Engineer: A tryptophan sits on a strand of our target, a bacterial PadR N-terminal domain-containing transcription regulator, and an antibody Fv is modelled against it.

The target sequence is: MAISKELIRGHTDTIILNILSQGDSYGYQVSKSIRLLSHQQYELNEATLYTAFRRLEKGGAIASYWGDETQGARRKYYKITTSGQQQLTTALQEWEFAKDVISQLITGNMHEGVSL

The starting Fv is: VH: EVQLVESGGGLVQPGGSLRLSCAASGFTVSDALMNWVRQAPGKGLEWVGEINTFKGKVTTHYAESVKGRFTISRDDSKNSLYLQMNSLKTEDTAVYYCARIGPVASDDVTEESYKDPWGQGTTVTVSS VL: DIVMTQTPLSLSVTPGQPASISCKSSQSLVLDDGDKYLNWVLQKPGQSPQRLIYEVSNRDSGVPDRFSGSGSGTDFTLKISRVEAEDVGVYYCMQNLKLITFGQGTKLEIK

Predicted starting complex, target first:
Amino acid sequence: MAISKELIRGHTDTIILNILSQGDSYGYQVSKSIRLLSHQQYELNEATLYTAFRRLEKGGAIASYWGDETQGARRKYYKITTSGQQQLTTALQEWEFAKDVISQLITGNMHEGVSL
Amino acid sequence: EVQLVESGGGLVQPGGSLRLSCAASGFTVSDALMNWVRQAPGKGLEWVGEINTFKGKVTTHYAESVKGRFTISRDDSKNSLYLQMNSLKTEDTAVYYCARIGPVASDDVTEESYKDPWGQGTTVTVSS
Amino acid sequence: DIVMTQTPLSLSVTPGQPASISCKSSQSLVLDDGDKYLNWVLQKPGQSPQRLIYEVSNRDSGVPDRFSGSGSGTDFTLKISRVEAEDVGVYYCMQNLKLITFGQGTKLEIK
Repeated sequence: MAISKELIRGHTDTIILNILSQGDSYGYQVSKSIRLLSHQQYELNEATLYTAFRRLEKGGAIASYWGDETQGARRKYYKITTSGQQQLTTALQEWEFAKDVISQLITGNMHEGVSL
Repeated sequence: EVQLVESGGGLVQPGGSLRLSCAASGFTVSDALMNWVRQAPGKGLEWVGEINTFKGKVTTHYAESVKGRFTISRDDSKNSLYLQMNSLKTEDTAVYYCARIGPVASDDVTEESYKDPWGQGTTVTVSS
Repeated sequence: DIVMTQTPLSLSVTPGQPASISCKSSQSLVLDDGDKYLNWVLQKPGQSPQRLIYEVSNRDSGVPDRFSGSGSGTDFTLKISRVEAEDVGVYYCMQNLKLITFGQGTKLEIK
């Protein structure tokens, strides 16, 4: 009942950007959002999430800031930047194209739309 | 270039008041968590307090040793940070630094966004 | 308040030799979501403090690779693989999980 890690590999950054495009968030909350959006079929471990945040931040796609000190710990919040929104938009377009191509390659019938 | 410059230090008697200033350039002070940190002669670093903007609200926090006596404020039009020190004690004698500690909430993320710049410090001496 | 305890408080090292500084916190500085709140700060003689290492192990820009940070939970270490004369100063660990606190400082001197 969990998606293959091989199938989801390479989409971590886009997933994070999509979540942050809907509101600023912090690491624990992003992890929960991933579980919610996947209906518990995917969970991103803390090390992978941390590495992705670092990569996105260094690339300028997200920025971070400190929350107020409440509830035991000061949270490091992330927000999507203008550059990150552009990256997300491009990634979504590429995904729609890739989805169609992959679907045809995996499930397509050589007799439909193909003449010898 | 990011710079922080403190001023307003001097000699003051116990029970007196001083106002320290920190002029910031190269970033917008309201985008950052700003701090005052002090160092008594021959001693280590001691955090004094902070000012931040979170979800549209200005928040401040203080070390217990200065709470009720010190007030941090910010003038966004001058890109400046202030420390109002009242009811000064001899144990408040120190070099006072302003510092940006932590990331800057900016759409234009750069290597400067990751740095923790400190000012050069201003000296406060509380002595009778 | 989170108490930060450094050992040793003073360290005298022959140039070219390694140095190691320990920092222990009264609470974990690494959260379950991978966020890390331990930093190392150096104050060279006559200078303002400057950060060397953030989030346990990340070197700031311009910090030589002979500096490395490690640790987890409550136990952290700063290592200098080969001490140079320019490394002289006082090293502080600092936590920013809650209201900022510093260790006592470790004075590094050259023999």

What surrounds that tryptophan?

Analyst: Target Trp66 lies beside Tyr65, with Arg74 on a nearby loop and Glu46 and Tyr50 on a flanking helix. Binder residues carry HC or LC, for heavy or light chain, and are numbered sequentially along each; all others are the target's. Every structure and outcome here is computed, not measured.

Engineer: The first step takes HC Phe54 to Asn, LC Glu55 to Asp and LC Lys98 to Tyr. How does it compare with the template, our best design so far?

Analyst: It ranks far worse. In the template, HC Phe54 in CDR-H2 rests against Tyr65, Gly67, Asp68 and Tyr77. LC Glu55 bonds with Tyr50 and Lys76, and LC Lys98 touches Glu69 and Gly72. The variant has no reliable pose, so the lost ring and shortened acid are only suspects.

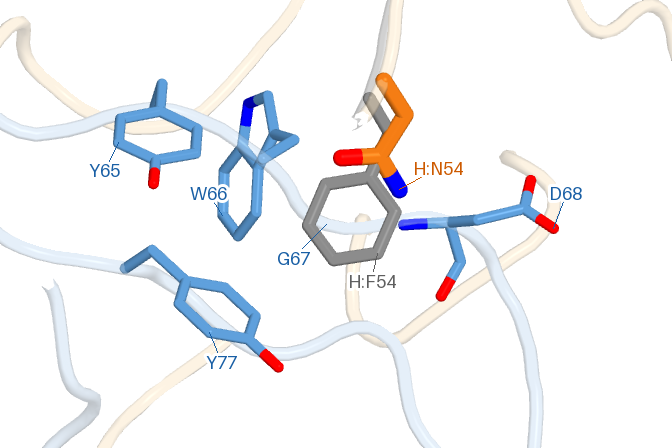
HC Phe54 to Asn, overlaid on the template's pose near Tyr65, Asp68 and Tyr77, with the old side chain gray, the new one orange and target residues blue. Each close-up shows one of several predicted models, with close polar atoms joined by dashes; the discussion ignores those that don't recur across predictions.

Engineer: What about HC Phe54 to Arg with HC Ser106 to Asn?

Analyst: Predicted binding is much weaker, and the Fv's placement is uncertain. HC Ser106 only grazes Ala63 and Thr81, so trading a well-packed ring for a flexible, charged chain seems the likelier cause.

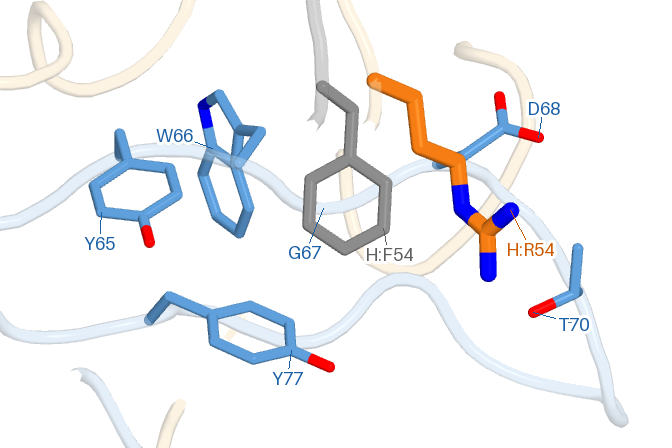
HC Phe54 to Arg, overlaid on the template's pose near Tyr65, Asp68 and Tyr77.

Engineer: And HC Val104 to Gln, LC Asn96 to Trp and LC Leu97 to Trp?

Analyst: That is far inferior by the score. HC Val104 hardly reaches Ser64, but in CDR-L3, LC Asn96 meets Trp66, while LC Leu97 lies against Ala73 and bonds backbone to backbone with Arg74. Two bulky rings may not fit there, though no dependable pose confirms it.

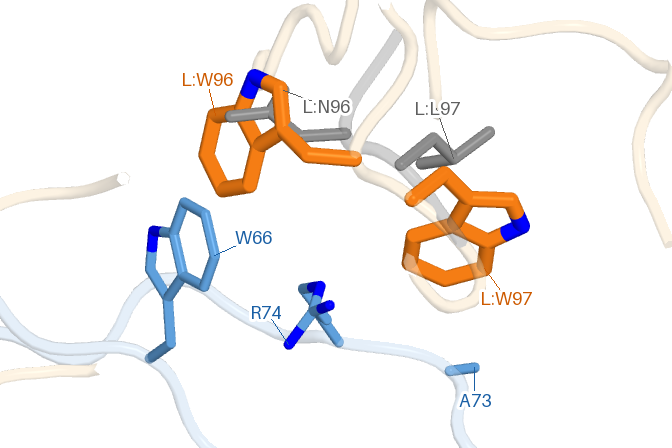
LC Asn96 to Trp and LC Leu97 to Trp, with Trp66, Ala73 and Arg74.

Engineer: Next come HC Val29 to Ile, LC Gly34 to Asp and LC Leu99 to Gly.

Analyst: Predicted binding is improved, and this becomes the template. LC Gly99 gives up the leucine's contact with Glu69 and makes a backbone hydrogen bond to Arg74, perhaps because glycine lets the loop adjust. LC Asp34 now leans on Tyr50, although LC Glu55 and LC Asn58 lose their bonds to it. HC position 29 makes no lasting contact either way. The credit cannot be divided among the three.

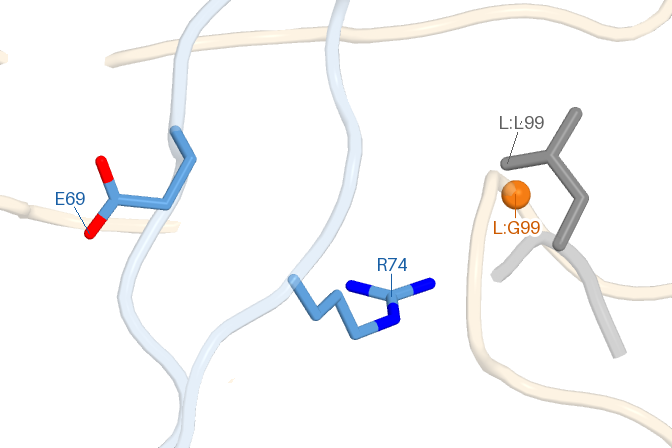
LC Leu99 to Gly, with Glu69 and Arg74.

Engineer: How do HC Ala105 to Asp and LC Asp33 to Glu fare?

Analyst: The pair ranks better, and both are kept. HC Asp105 in CDR-H3 stays against Tyr65 and adds a salt bridge to Lys79, while HC Gly102 and HC Pro103 gain contact with Trp66. LC position 33 loses its Arg75 salt bridge and its backbone bond to Tyr50. The heavy-chain gains may outweigh those losses.

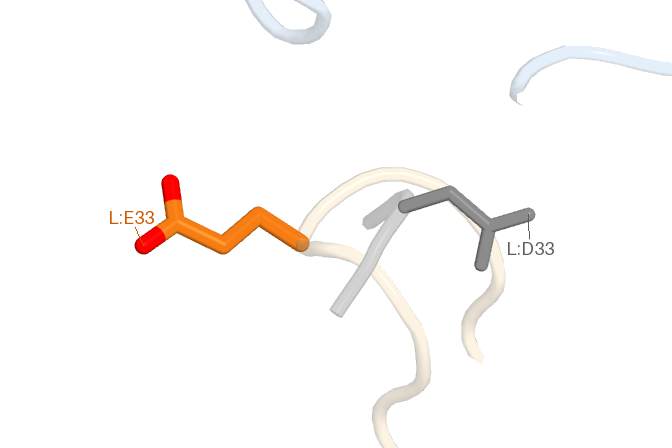
LC Asp33 to Glu, with the old binder overlaid on the new pose and no target residue close enough to draw.

Engineer: Suppose we take HC Asp105 to Ala and LC Asn96 to Leu?

Analyst: Predicted binding is essentially unchanged, so the template stays. The Lys79 salt bridge goes, while LC Leu96 keeps the backbone bond to Arg74 and adds packing against Trp66. The effects may cancel, or both may be small.

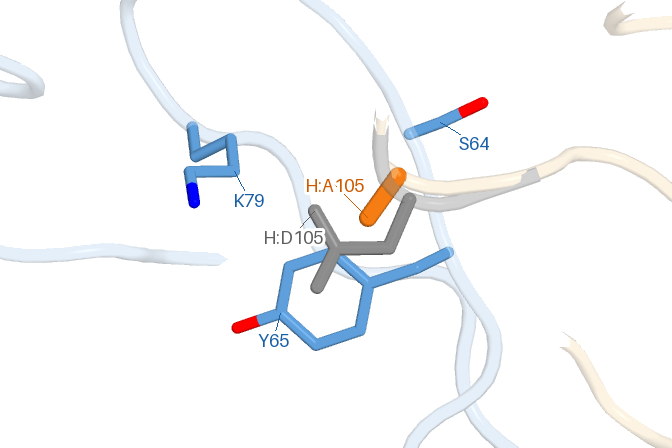
HC Asp105 to Ala, with Ser64, Tyr65 and Lys79.

Engineer: What does LC Asp34 to Tyr do?

Analyst: Predicted binding is stronger, and the mutation joins the template. The aspartate in CDR-L1 touches Tyr50 but sits close to Glu46, another negative charge. Tyrosine spreads across Gly27, Tyr28, Ser31, Glu46, Leu49, Tyr50 and Phe53, and LC Asn58 regains its bond to Tyr50. This lone mutation earns the credit, probably by relieving repulsion and covering a partly hydrophobic helical surface.

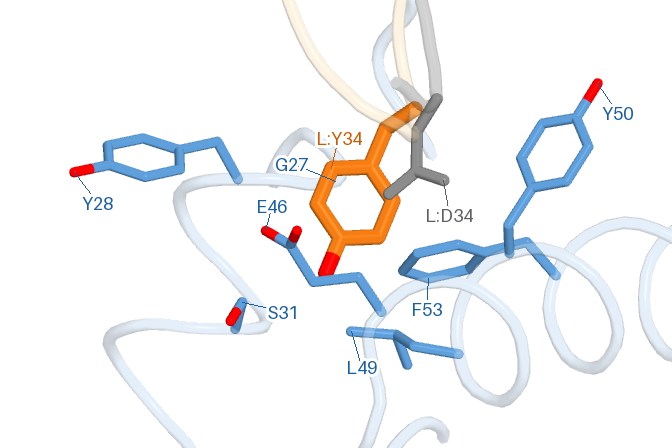
LC Asp34 to Tyr, with Tyr28, Glu46, Leu49, Tyr50 and Phe53.

Engineer: And HC Asn52 to Asp with HC Asp105 to Tyr?

Analyst: By the score it is far inferior. HC Asn52 hydrogen-bonds to the backbone of Trp66, and aspartate lacks its amide donor. Tyrosine also cannot form the Lys79 salt bridge. Either could matter, but there is no trustworthy pose to check.

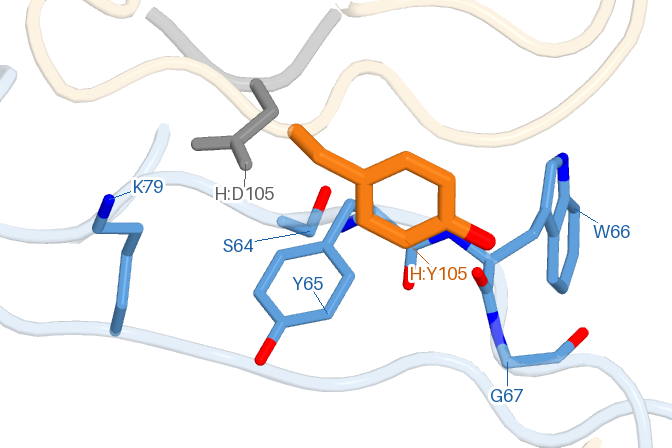
HC Asp105 to Tyr, overlaid on the template's pose near Tyr65, Trp66 and Lys79.

Engineer: What follows from HC Ile101 to Tyr and LC Gly99 to Trp?

Analyst: Predicted binding is reduced. HC position 101 only brushes Trp66 with either side chain. LC Trp99 keeps the backbone bond to Arg74 and reaches Glu69, but LC Asn96 loses its own bond to Arg74. Added bulk may disturb the loop's fit.

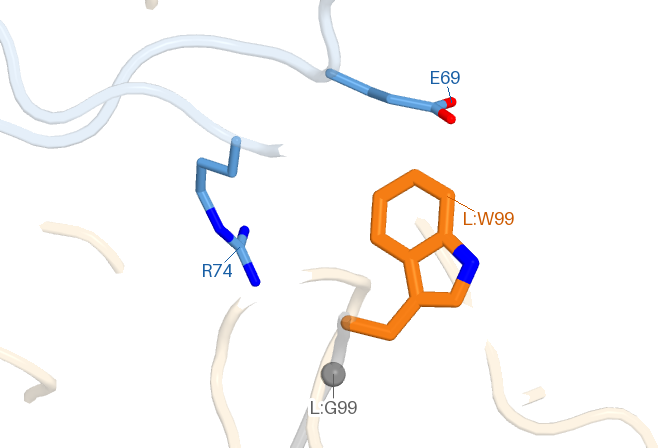
LC Gly99 to Trp, with Glu69 and Arg74.

Engineer: This step pairs HC Leu33 to Lys with LC Gly99 to Ser.

Analyst: It ranks far worse. HC Leu33 in CDR-H1 nestles against Trp66 and Arg74, so lysine would put a positive charge beside the arginine. Serine might also restrict the backbone that bonds to Arg74. Both are inferences, since the pose is unresolved.

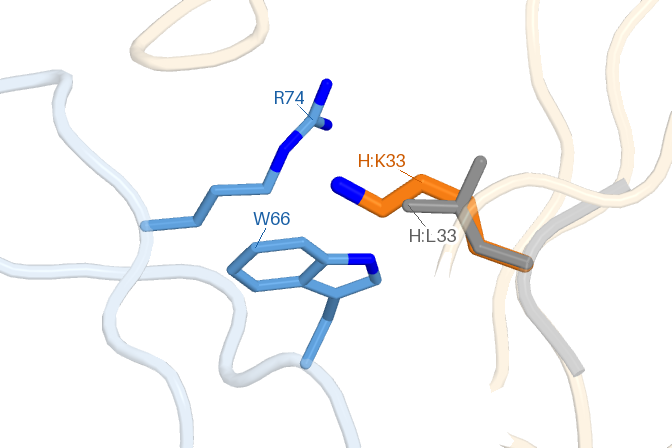
HC Leu33 to Lys, overlaid on the template's pose near Trp66 and Arg74.

Engineer: How about HC Asp105 to Ala with LC Tyr34 to Glu?

Analyst: The result is weaker predicted binding. Of the tyrosine's broad patch, LC Glu34 retains only Tyr50, and it brings an acid back to the region around Glu46. The Lys79 salt bridge disappears too, so both mutations may contribute.

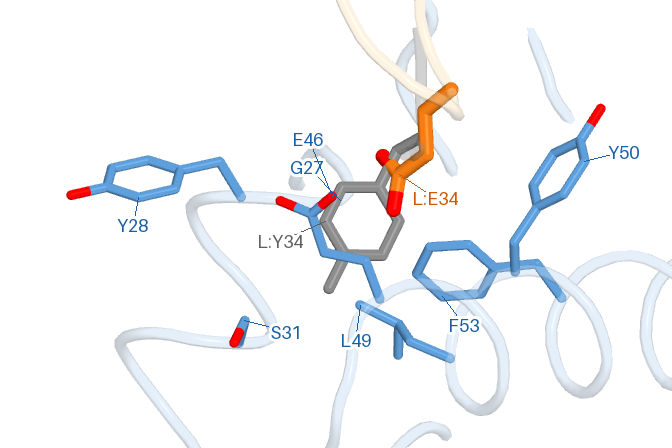
LC Tyr34 to Glu, with Tyr28, Glu46, Tyr50 and Phe53.

Engineer: And LC Tyr34 to Gln with LC Asn58 to Ile?

Analyst: That is inferior by the score. Glutamine keeps much of the patch and bonds to the backbone of Glu46, but misses Tyr28 and Ser31. LC Ile58 still touches Arg54, yet cannot make the asparagine's hydrogen bonds to Tyr50 and Arg54. Either loss could explain the drop.

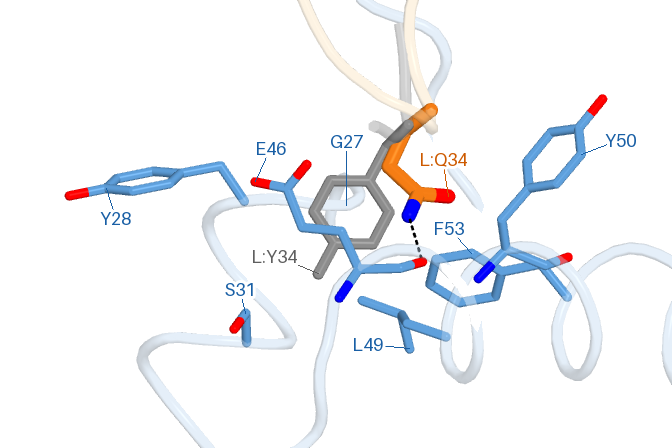
LC Tyr34 to Gln, with Tyr28, Ser31, Glu46 and Tyr50.

Engineer: What happens with HC Asp105 to Ala, LC Tyr34 to Gly and LC Asn96 to Leu?

Analyst: Predicted binding is greatly reduced. Glycine leaves only a faint touch on Glu46, and LC Glu55 and LC Asn58 lose their bonds to Tyr50. The other two mutations again swap the Lys79 bridge for Trp66 packing. That pair is about neutral on the earlier template, which points to the missing tyrosine as the main cost.

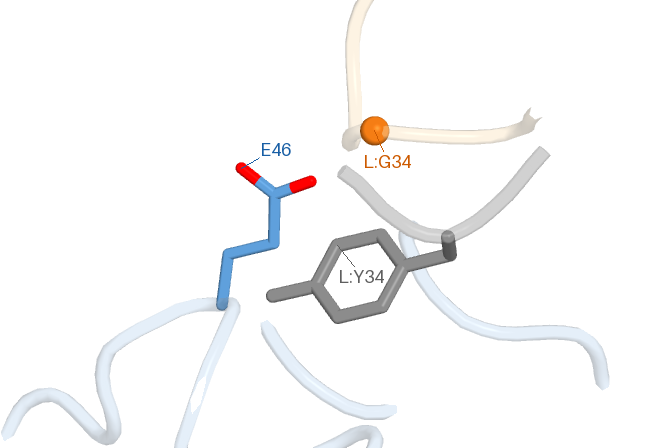
LC Tyr34 to Gly near Glu46, with the old binder overlaid on the new pose.

Engineer: And HC Pro103 to Asn with LC Tyr34 to His?

Analyst: It ranks far below the template. HC Pro103 sits against Ser64, Trp66 and Lys76 and may stiffen CDR-H3, while histidine offers a smaller, more polar ring than tyrosine. Without a credible pose, contacts cannot settle which matters.

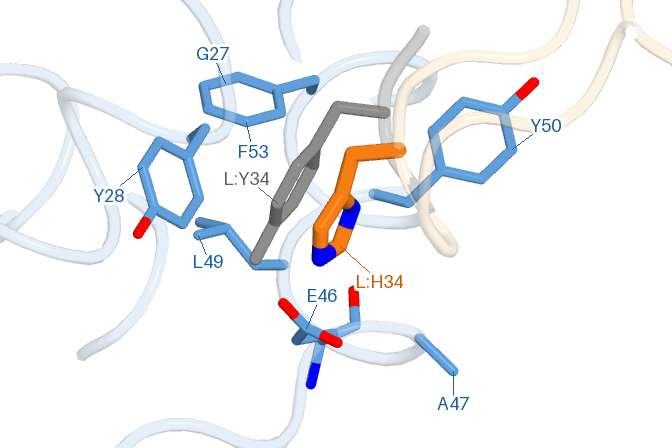
LC Tyr34 to His, overlaid on the template's pose near Tyr28, Glu46, Tyr50 and Phe53.

Engineer: Which design is best overall?

Analyst: The template from the seventh step: VH: EVQLVESGGGLVQPGGSLRLSCAASGFTISDALMNWVRQAPGKGLEWVGEINTFKGKVTTHYAESVKGRFTISRDDSKNSLYLQMNSLKTEDTAVYYCARIGPVDSDDVTEESYKDPWGQGTTVTVSS VL: DIVMTQTPLSLSVTPGQPASISCKSSQSLVLDEYDKYLNWVLQKPGQSPQRLIYEVSNRDSGVPDRFSGSGSGTDFTLKISRVEAEDVGVYYCMQNLKGITFGQGTKLEIK

It carries HC Val29 to Ile, HC Ala105 to Asp, LC Asp33 to Glu, LC Gly34 to Tyr and LC Leu99 to Gly. It ranks far better than the start, and its interface is predicted with moderate confidence.

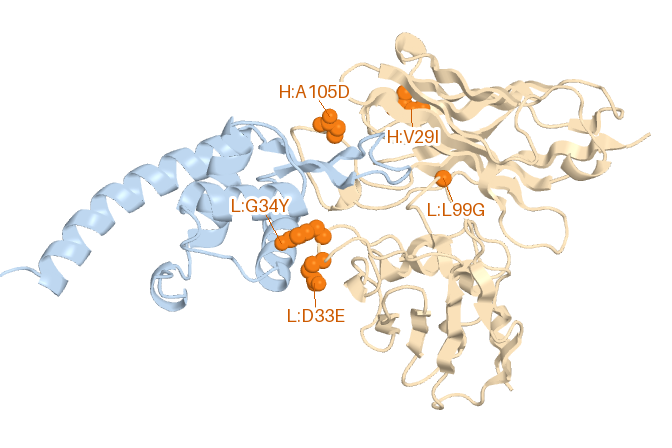
The final complex, with the target pale blue, the binder pale orange and side chains that differ from the start as orange spheres.

Engineer: So what does this target want from a binder?

Analyst: The predictions most clearly favor tyrosine at LC position 34, covering the helical patch around Tyr28, Tyr50 and Phe53, with polar LC Glu55 and LC Asn58 bonding to Tyr50. Around Tyr65 and Trp66, they favor keeping nonpolar HC Leu33, HC Phe54 and HC Pro103, plus the amide of HC Asn52. Arg74 pairs with acidic HC Glu50 and the CDR-L3 backbone, including LC Gly99. An acid at HC position 105 complements Lys79 but appears negotiable.

The predictions disfavor an acid or glycine at LC position 34, tryptophans in CDR-L3, a positive charge beside Arg74, and polar replacements for those nonpolar heavy-chain residues. Most of these warnings come from combined mutations, so they are less certain than the preference for the tyrosine.